# A helical minibinder against an Acidithiobacillus transglycosylase SLT domain-containing protein

The surface covered on the target, a transglycosylase SLT domain-containing protein from Acidithiobacillus, ran from an exposed helix face, across neighbouring loops, to a hydrophobic patch of strands. The binder had 87 residues. All structures and effects on binding were computed, so they are plausible estimates and not measurements.

Target sequence: MHYQTEPPSAYIKCAPKANRKTLYGIAETETGGIGDPLQLVDTSTLRVYRPANPGKALAIIHRLEKRGHNVAIGAFGLKSSNFPGWHIRSINALNTCFAANFAAGLLKKNEGWAWGQGYRGAQARNLALAAYTTGQLSLSNGGGAYVSTVDYFSQRYIGSKS

Starting binder: MIEDELDELERSPGVDRALVREARAIYREERRRGRPPDRTALVIMFIANLAAIRRSGGSDEDKETAVRGAKEFYRRQLAILAARAEA

Computed backbone of the complex, before any changes:
Amino acid sequence: MHYQTEPPSAYIKCAPKANRKTLYGIAETETGGIGDPLQLVDTSTLRVYRPANPGKALAIIHRLEKRGHNVAIGAFGLKSSNFPGWHIRSINALNTCFAANFAAGLLKKNEGWAWGQGYRGAQARNLALAAYTTGQLSLSNGGGAYVSTVDYFSQRYIGSKS
Amino acid sequence: MIEDELDELERSPGVDRALVREARAIYREERRRGRPPDRTALVIMFIANLAAIRRSGGSDEDKETAVRGAKEFYRRQLAILAARAEA
């Protein structure tokens, strides 16, 4: 269940209700819409891996981290740089419910960071989302493109299931 | 829907209309092959992002940095979609 390909709408039900629209947009953005929880993107080379099981996924992550590459892991694209130490924390990024809740927490942490810098409202939210992928409270390093893409998919989220 | 988004995009200030024509060609190909218009959607967002950068009040240097970041991001997104198509 947690390591099988499912639509992103299935994964976000594990996350806090307030974040589901944005998390849906993140998952669509990070996986190209297929929701593969074992997807790995080597952001250094742009190579994409779709290993058959979690063990193979962890082996690839370990190998790439030893080379100093930053890897976007799983359905929510959690960066290996957010997980010092490669094994225990990387396995959690492959679990869709864990990853959804971790992503929600990261957005909240980034929003607090933006507030601490004096940003408010939509600007703070957008900077928090940009920092999710770039590690920086800035729209200039591809962060703005990420925000626009996430928003495009978020606005297509039909989240209410009765 | 994608057609409406392309029409709206083409009328937007700062849009590179040659890129819109390329997006329409991509859309026709995705539609002809019965594929969801995912690559077209990415190109639409890229065109819109470039136009927004052009309209911004930043220096030419700031705009060049933003353009490089947008290109790098969309190159990554295209790689993700290409890997999806190989499956």

At the start, binder helix 3 lay against the target helix bearing Ala145, Thr149 and Tyr152. Binder helix 4 stretched from that same helix to target Thr31 and the strand residues Val41, Leu46 and Val48. Each design was made from the running best, initially this starting binder.

## The contact faces of helices 3 and 4

A41M: about no change in predicted binding. In binder helix 3, alanine and methionine both rested against target Tyr152, and the longer side chain found no additional partner. The starting binder remained the running best.

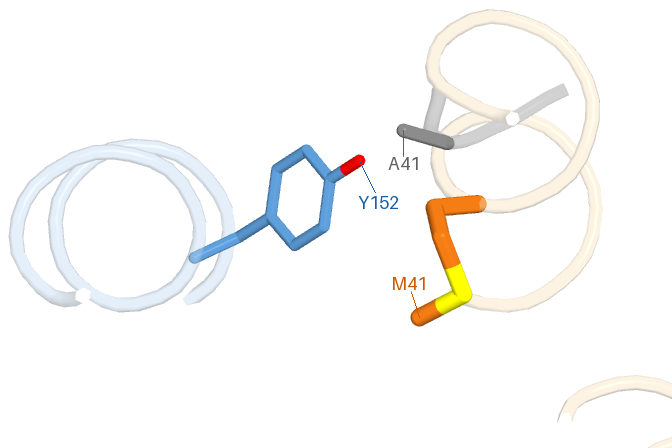
A41M beside target Tyr152, with the old side chain in gray, the new one in orange and the target in blue. Here and below, any dashes link polar atoms that lie close in one sampled model; the text counts only contacts that most of the models share.

The design carrying I80V fell far short of the running best in predicted binding. Binder Ile80, in helix 4, had nestled against target Thr31 and Val41, whereas the valine design could not be placed reliably. Valine is only one carbon smaller, which suggested that this site needed the full reach of isoleucine.

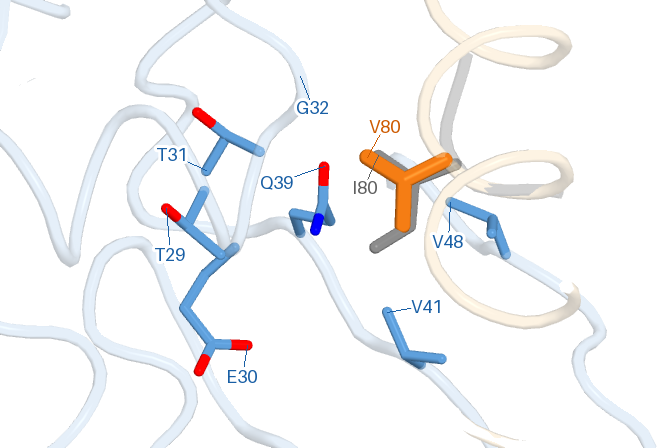
I80V among target Thr31, Val41 and Val48.

Following D38N, the binder was expected to hold the target far less tightly. Asp38, in binder helix 3, had no stable target contact, and the variant had no dependable pose. The negative charge may have mattered, but the contacts did not explain the loss.

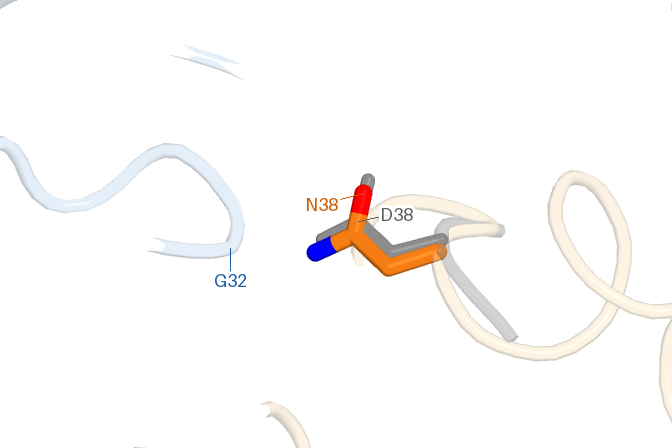
D38N laid onto the earlier design's pose, with target Gly32.

On this prediction, A41F made binding weaker. Binder Ala41 had touched target Tyr152, and with phenylalanine the docking became uncertain. Since flexible methionine was tolerated here, the rigid, broad ring was probably the difficulty.

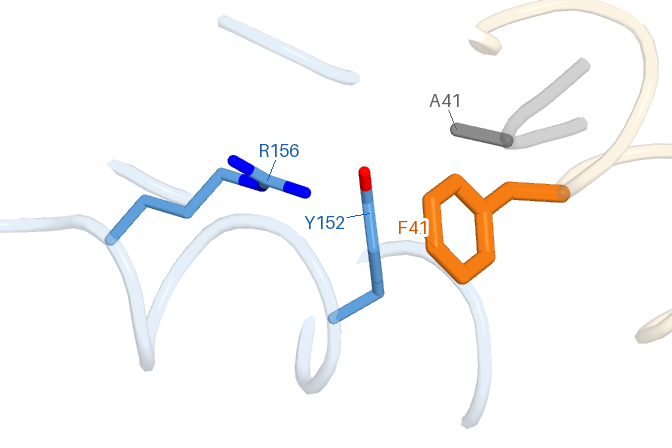
A41F with target Tyr152 and Arg156.

The computed outcome of I80P was a large loss of binding. No convincing complex remained to replace the packing of binder Ile80 on target Thr31 and Val41. Proline is shorter and lacks a backbone amide hydrogen, so it may also have distorted helix 4.

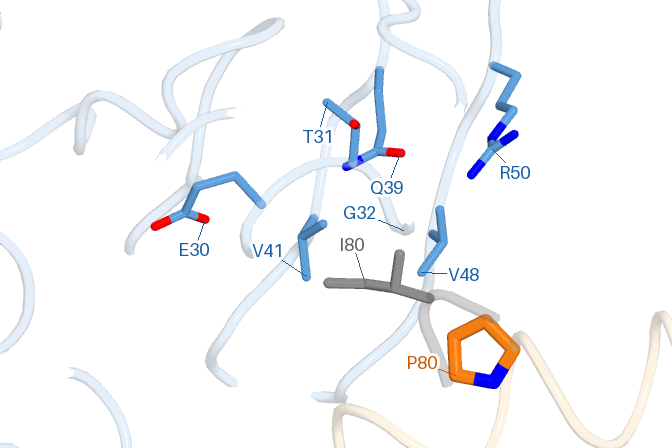
I80P laid onto the earlier design's pose, near target Thr31, Val41 and Val48.

Swapped into the running best, G69S severely impaired modelled binding. Gly69, in binder helix 4, had only grazed target loop residues Asn141 and Gly142, and the serine design had no clear placement. Possibly even a small side chain crowded that loop.

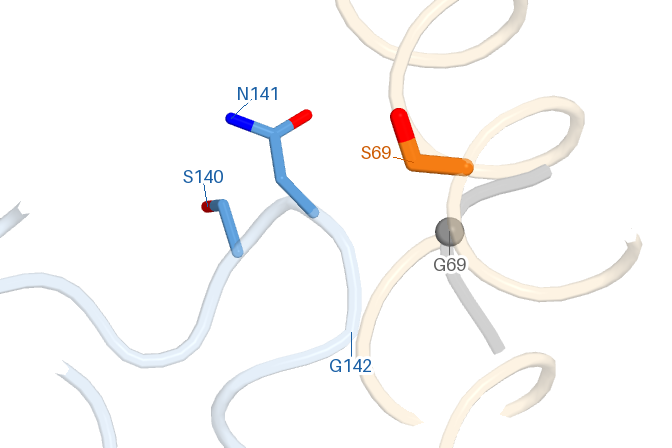
G69S opposite target Ser140, Asn141 and Gly142.

## Around the target helix and adjoining loops

E5L+A41M+A70I: a better predicted binder. In binder helix 1, Leu5 gave up the hydrogen bond to target Tyr152 and the salt bridge to target Arg156 that Glu5 had made. Binder Asp38 took over both and also leaned on target Phe153. Binder Met41 stayed against target Tyr152, while Ile70 in helix 4 merely brushed target Ala145, and binder Phe73 lost touch with target Thr29.

The handover between acidic residues may have seated helix 3 better. A41M alone had been neutral and the other mutations were not tested separately, so none could be credited individually. All three were carried forward in the new running best.

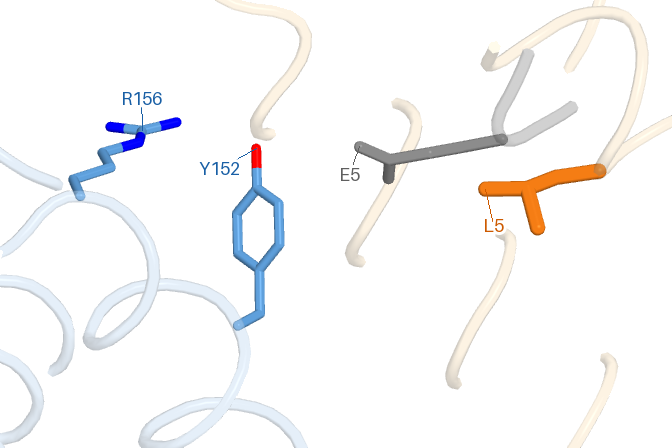
E5L with target Tyr152 and Arg156.

The design carrying F73Y greatly underperformed the running best in computed binding. Phe73, in binder helix 4, had lain against target Ala145, Tyr146 and Thr149. Tyrosine kept the Ala145 and Tyr146 packing and hydrogen-bonded to Thr149, while binder Ile70 and Arg75 settled onto target Ala145 and Leu46, respectively. These apparent gains left the loss unexplained, though the hydroxyl may have made the side chain too long for the site.

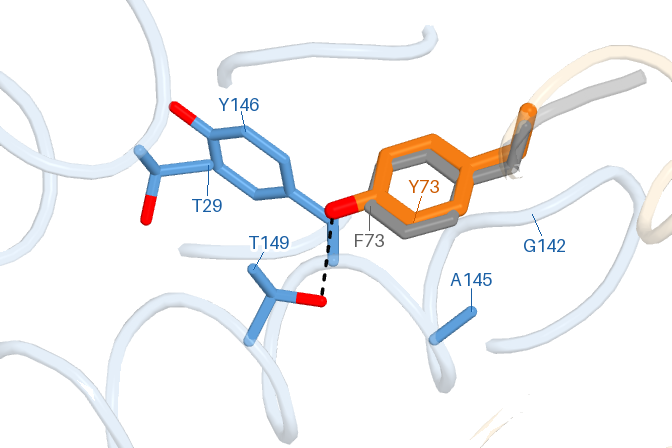
F73Y against target Ala145, Tyr146 and Thr149.

Following F73I+I80H+R84F, the binder was predicted to bind far less tightly, and its position became uncertain. Helix 4 had lost its aromatic ring at 73 and its aliphatic contact at 80 with target Glu30, Thr31 and Val41. It had also lost Arg84, which hydrogen-bonded to the backbone of target Gly32 and lay along target Ile34. The damage could not be assigned to any one mutation.

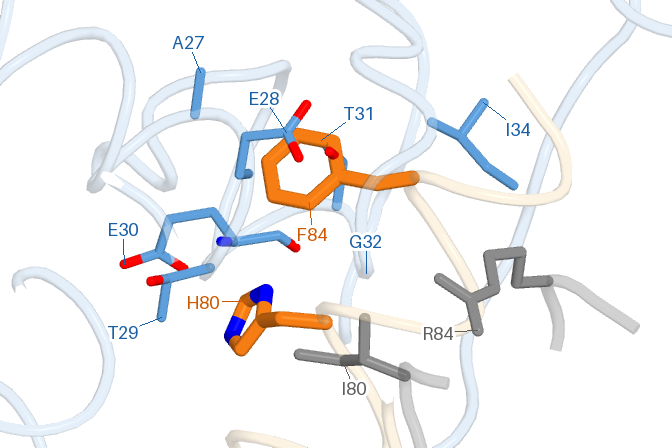
I80H and R84F laid onto the earlier design's pose, near target Glu30, Thr31, Gly32 and Ile34.

On this prediction, N49H made binding much stronger. In the running best, Asn49 of binder helix 3 had no persistent partner on the target. Histidine packed against target Gly144 and Ala145 and hydrogen-bonded to Ser148. Its flat, polar ring seemed well suited to covering these small residues while reaching the serine hydroxyl. This design became the running best.

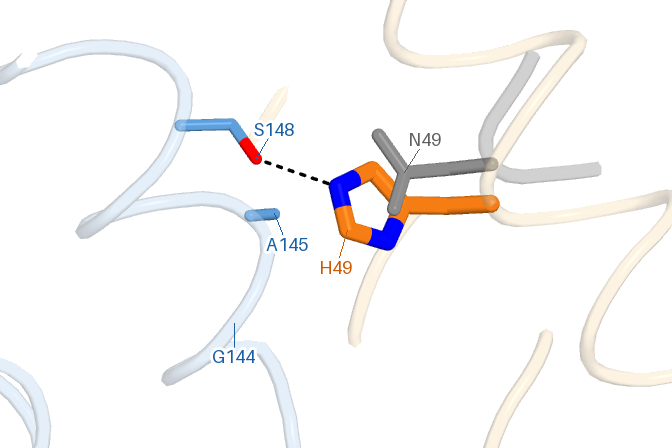
N49H with target Gly144, Ala145 and Ser148.

## Helix 4 and the surface beneath it

The predicted outcome of I80G for engagement of the target was a large loss. Glycine removed the binder side chain that had met target Glu30, Thr31 and Val41, and no trustworthy pose emerged. An unfilled site and a more flexible helix were both plausible causes.

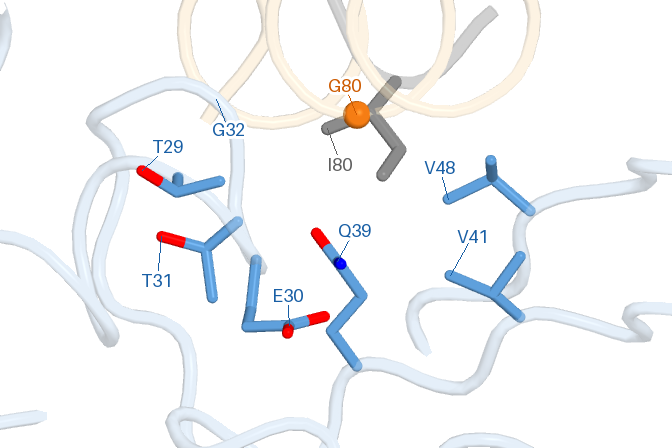
I80G laid onto the earlier design's pose, near target Glu30, Thr31 and Val41.

Introduced into the running best, Q77E impaired predicted binding. Binder Gln77 had hydrogen-bonded to the backbone of target Thr29. Glutamate only rested against that residue, and binder Arg75 left target Leu46. A carboxylate cannot donate a hydrogen bond as an amide does, and partly burying its charge was probably costly.

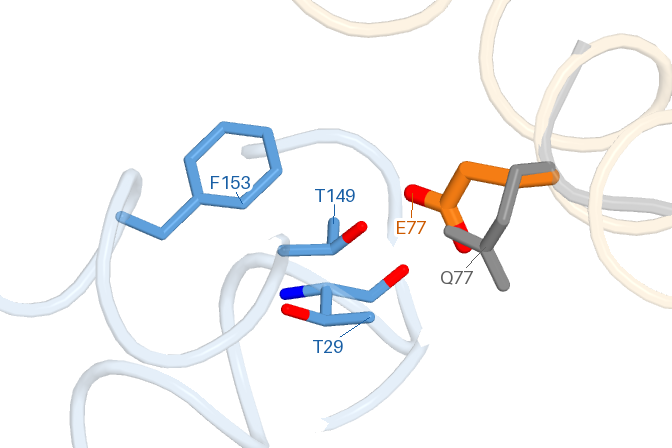
Q77E with target Thr29, Thr149 and Phe153.

P36Y+M45L+I80T: a far worse binder in the prediction. In a binder loop, Tyr36 packed against target Arg156, which proline had scarcely reached. In helix 3, however, Leu45 kept only target Ser148, losing methionine's contacts with Thr149 and Tyr152. Binder Thr80 just skimmed the site isoleucine had occupied, and binder Gln77 lost its bond to target Thr29. Packing thinned along both helices, so this design alone could not locate the cause.

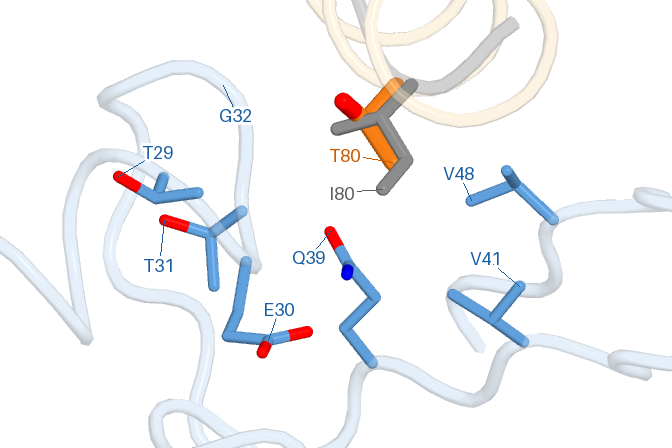
I80T among target Glu30, Thr31 and Val41.

The design carrying I80T alone also fell far below the running best in predicted binding, with no settled pose. This mutation was therefore sufficient for a large loss, although that did not show P36Y or M45L to be harmless. Smaller and more polar than isoleucine, threonine presumably fitted poorly against target Thr31 and Val41.

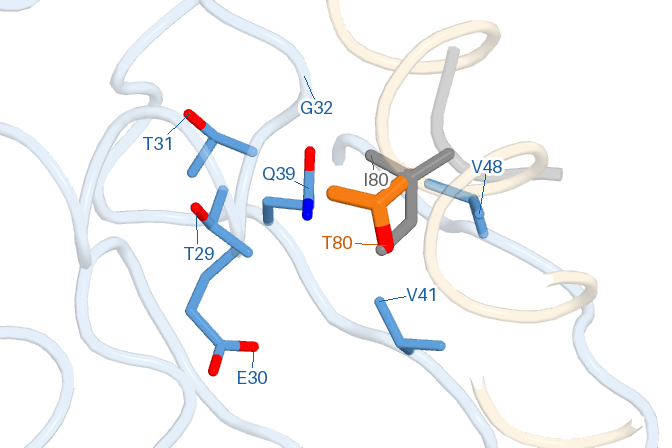
I80T laid onto the earlier design's pose, near target Glu30, Thr31 and Val41.

Following R76G, the binder was expected to grip the target far more weakly. Binder Arg76 had lain against target Leu46, close to the like charge of target Lys79. Glycine removed both the possible repulsion and the packing, and the complex could no longer be modelled with confidence.

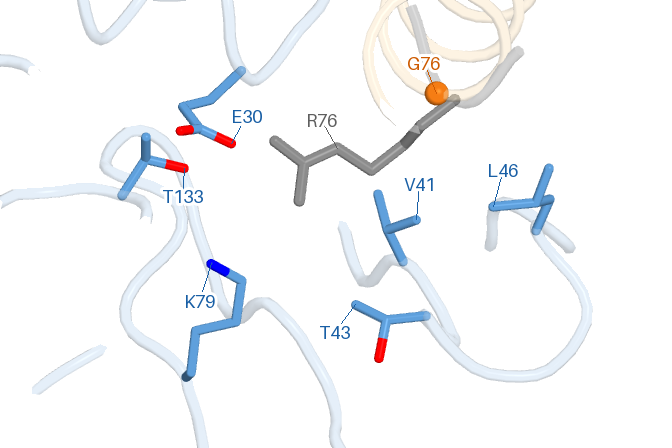
R76G laid onto the earlier design's pose, near target Leu46, Lys79 and Thr133.

On this prediction, R76A made binding much weaker. Alanine favors helices and still touched target Leu46, so glycine's flexibility was unlikely to be the whole explanation at this position. Both losses pointed to a need for arginine's length or polar tip, which had hydrogen-bonded to target Thr133 in the starting binder.

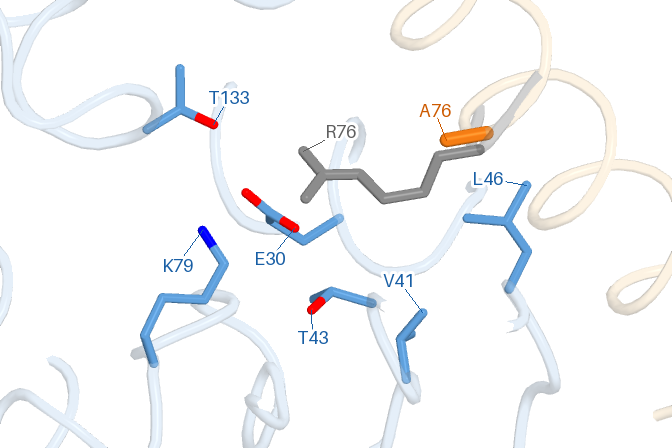
R76A with target Leu46, Lys79 and Thr133.

The computed outcome of F73H was an improvement in binding. Binder His73 preserved phenylalanine's packing on target Ala145 and Tyr146 and added hydrogen bonds to the Ala145 backbone and to Thr149. Binder Ile70 closed onto target Ala145, binder Gln77 traded its bond to target Thr29 for packing on Thr149, and binder Arg75 left target Leu46. Tyrosine had also bonded to Thr149, so histidine's advantage probably lay in its compact ring and its backbone bond. The mutation was kept.

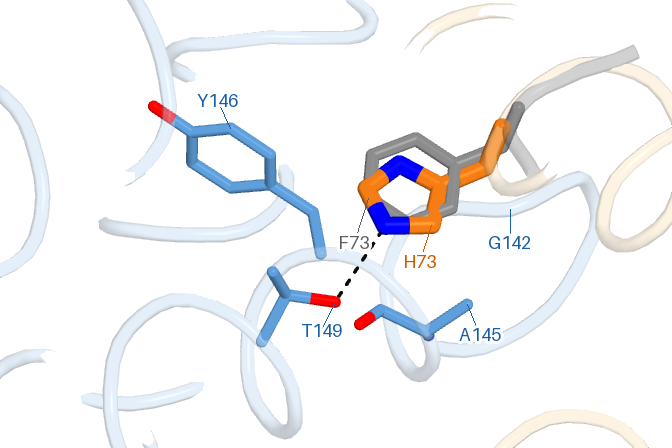
F73H against target Ala145, Tyr146 and Thr149.

## The whole interface

The best design overall carried E5L+A41M+N49H+A70I+F73H. It was predicted to bind far better than the starting binder, and its interface was modelled with confidence.

Final binder: MIEDLLDELERSPGVDRALVREARAIYREERRRGRPPDRTMLVIMFIAHLAAIRRSGGSDEDKETAVRGIKEHYRRQLAILAARAEA

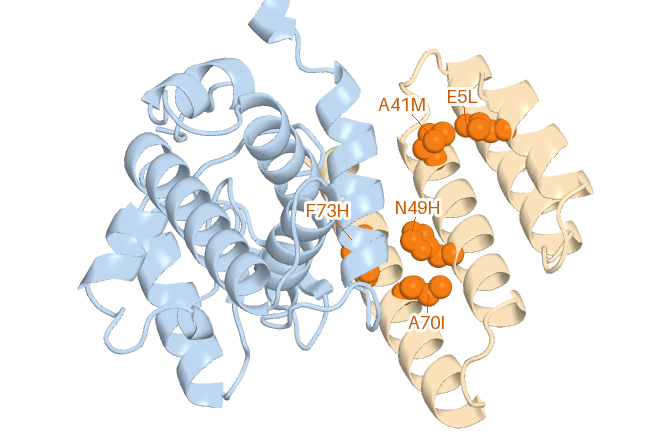
The final complex, with the target in pale blue, the binder in pale orange and side chains that differ from the start as orange spheres.

Along the target helix, the predictions favored compact rings that could both pack and hydrogen-bond: binder His49 by target Gly144, Ala145 and Ser148, and binder His73 by target Ala145, Tyr146 and Thr149. The preferred design also placed an acid, Asp38, by target Tyr152 and Arg156, and flexible methionines at binder positions 41 and 45 against Tyr152.

On helix 4, the predictions favored isoleucine at 80 against target Thr31 and Val41, a long arginine at 76, a neutral amide at 77 and glycine at 69. Binder Arg84 held the backbone of target Gly32, though it was never tested alone. They argued against smaller, polar or helix-breaking replacements at binder position 80, shortening at 76, a negative charge at 77, loss of the charge at 38, phenylalanine at 41 and tyrosine at 73.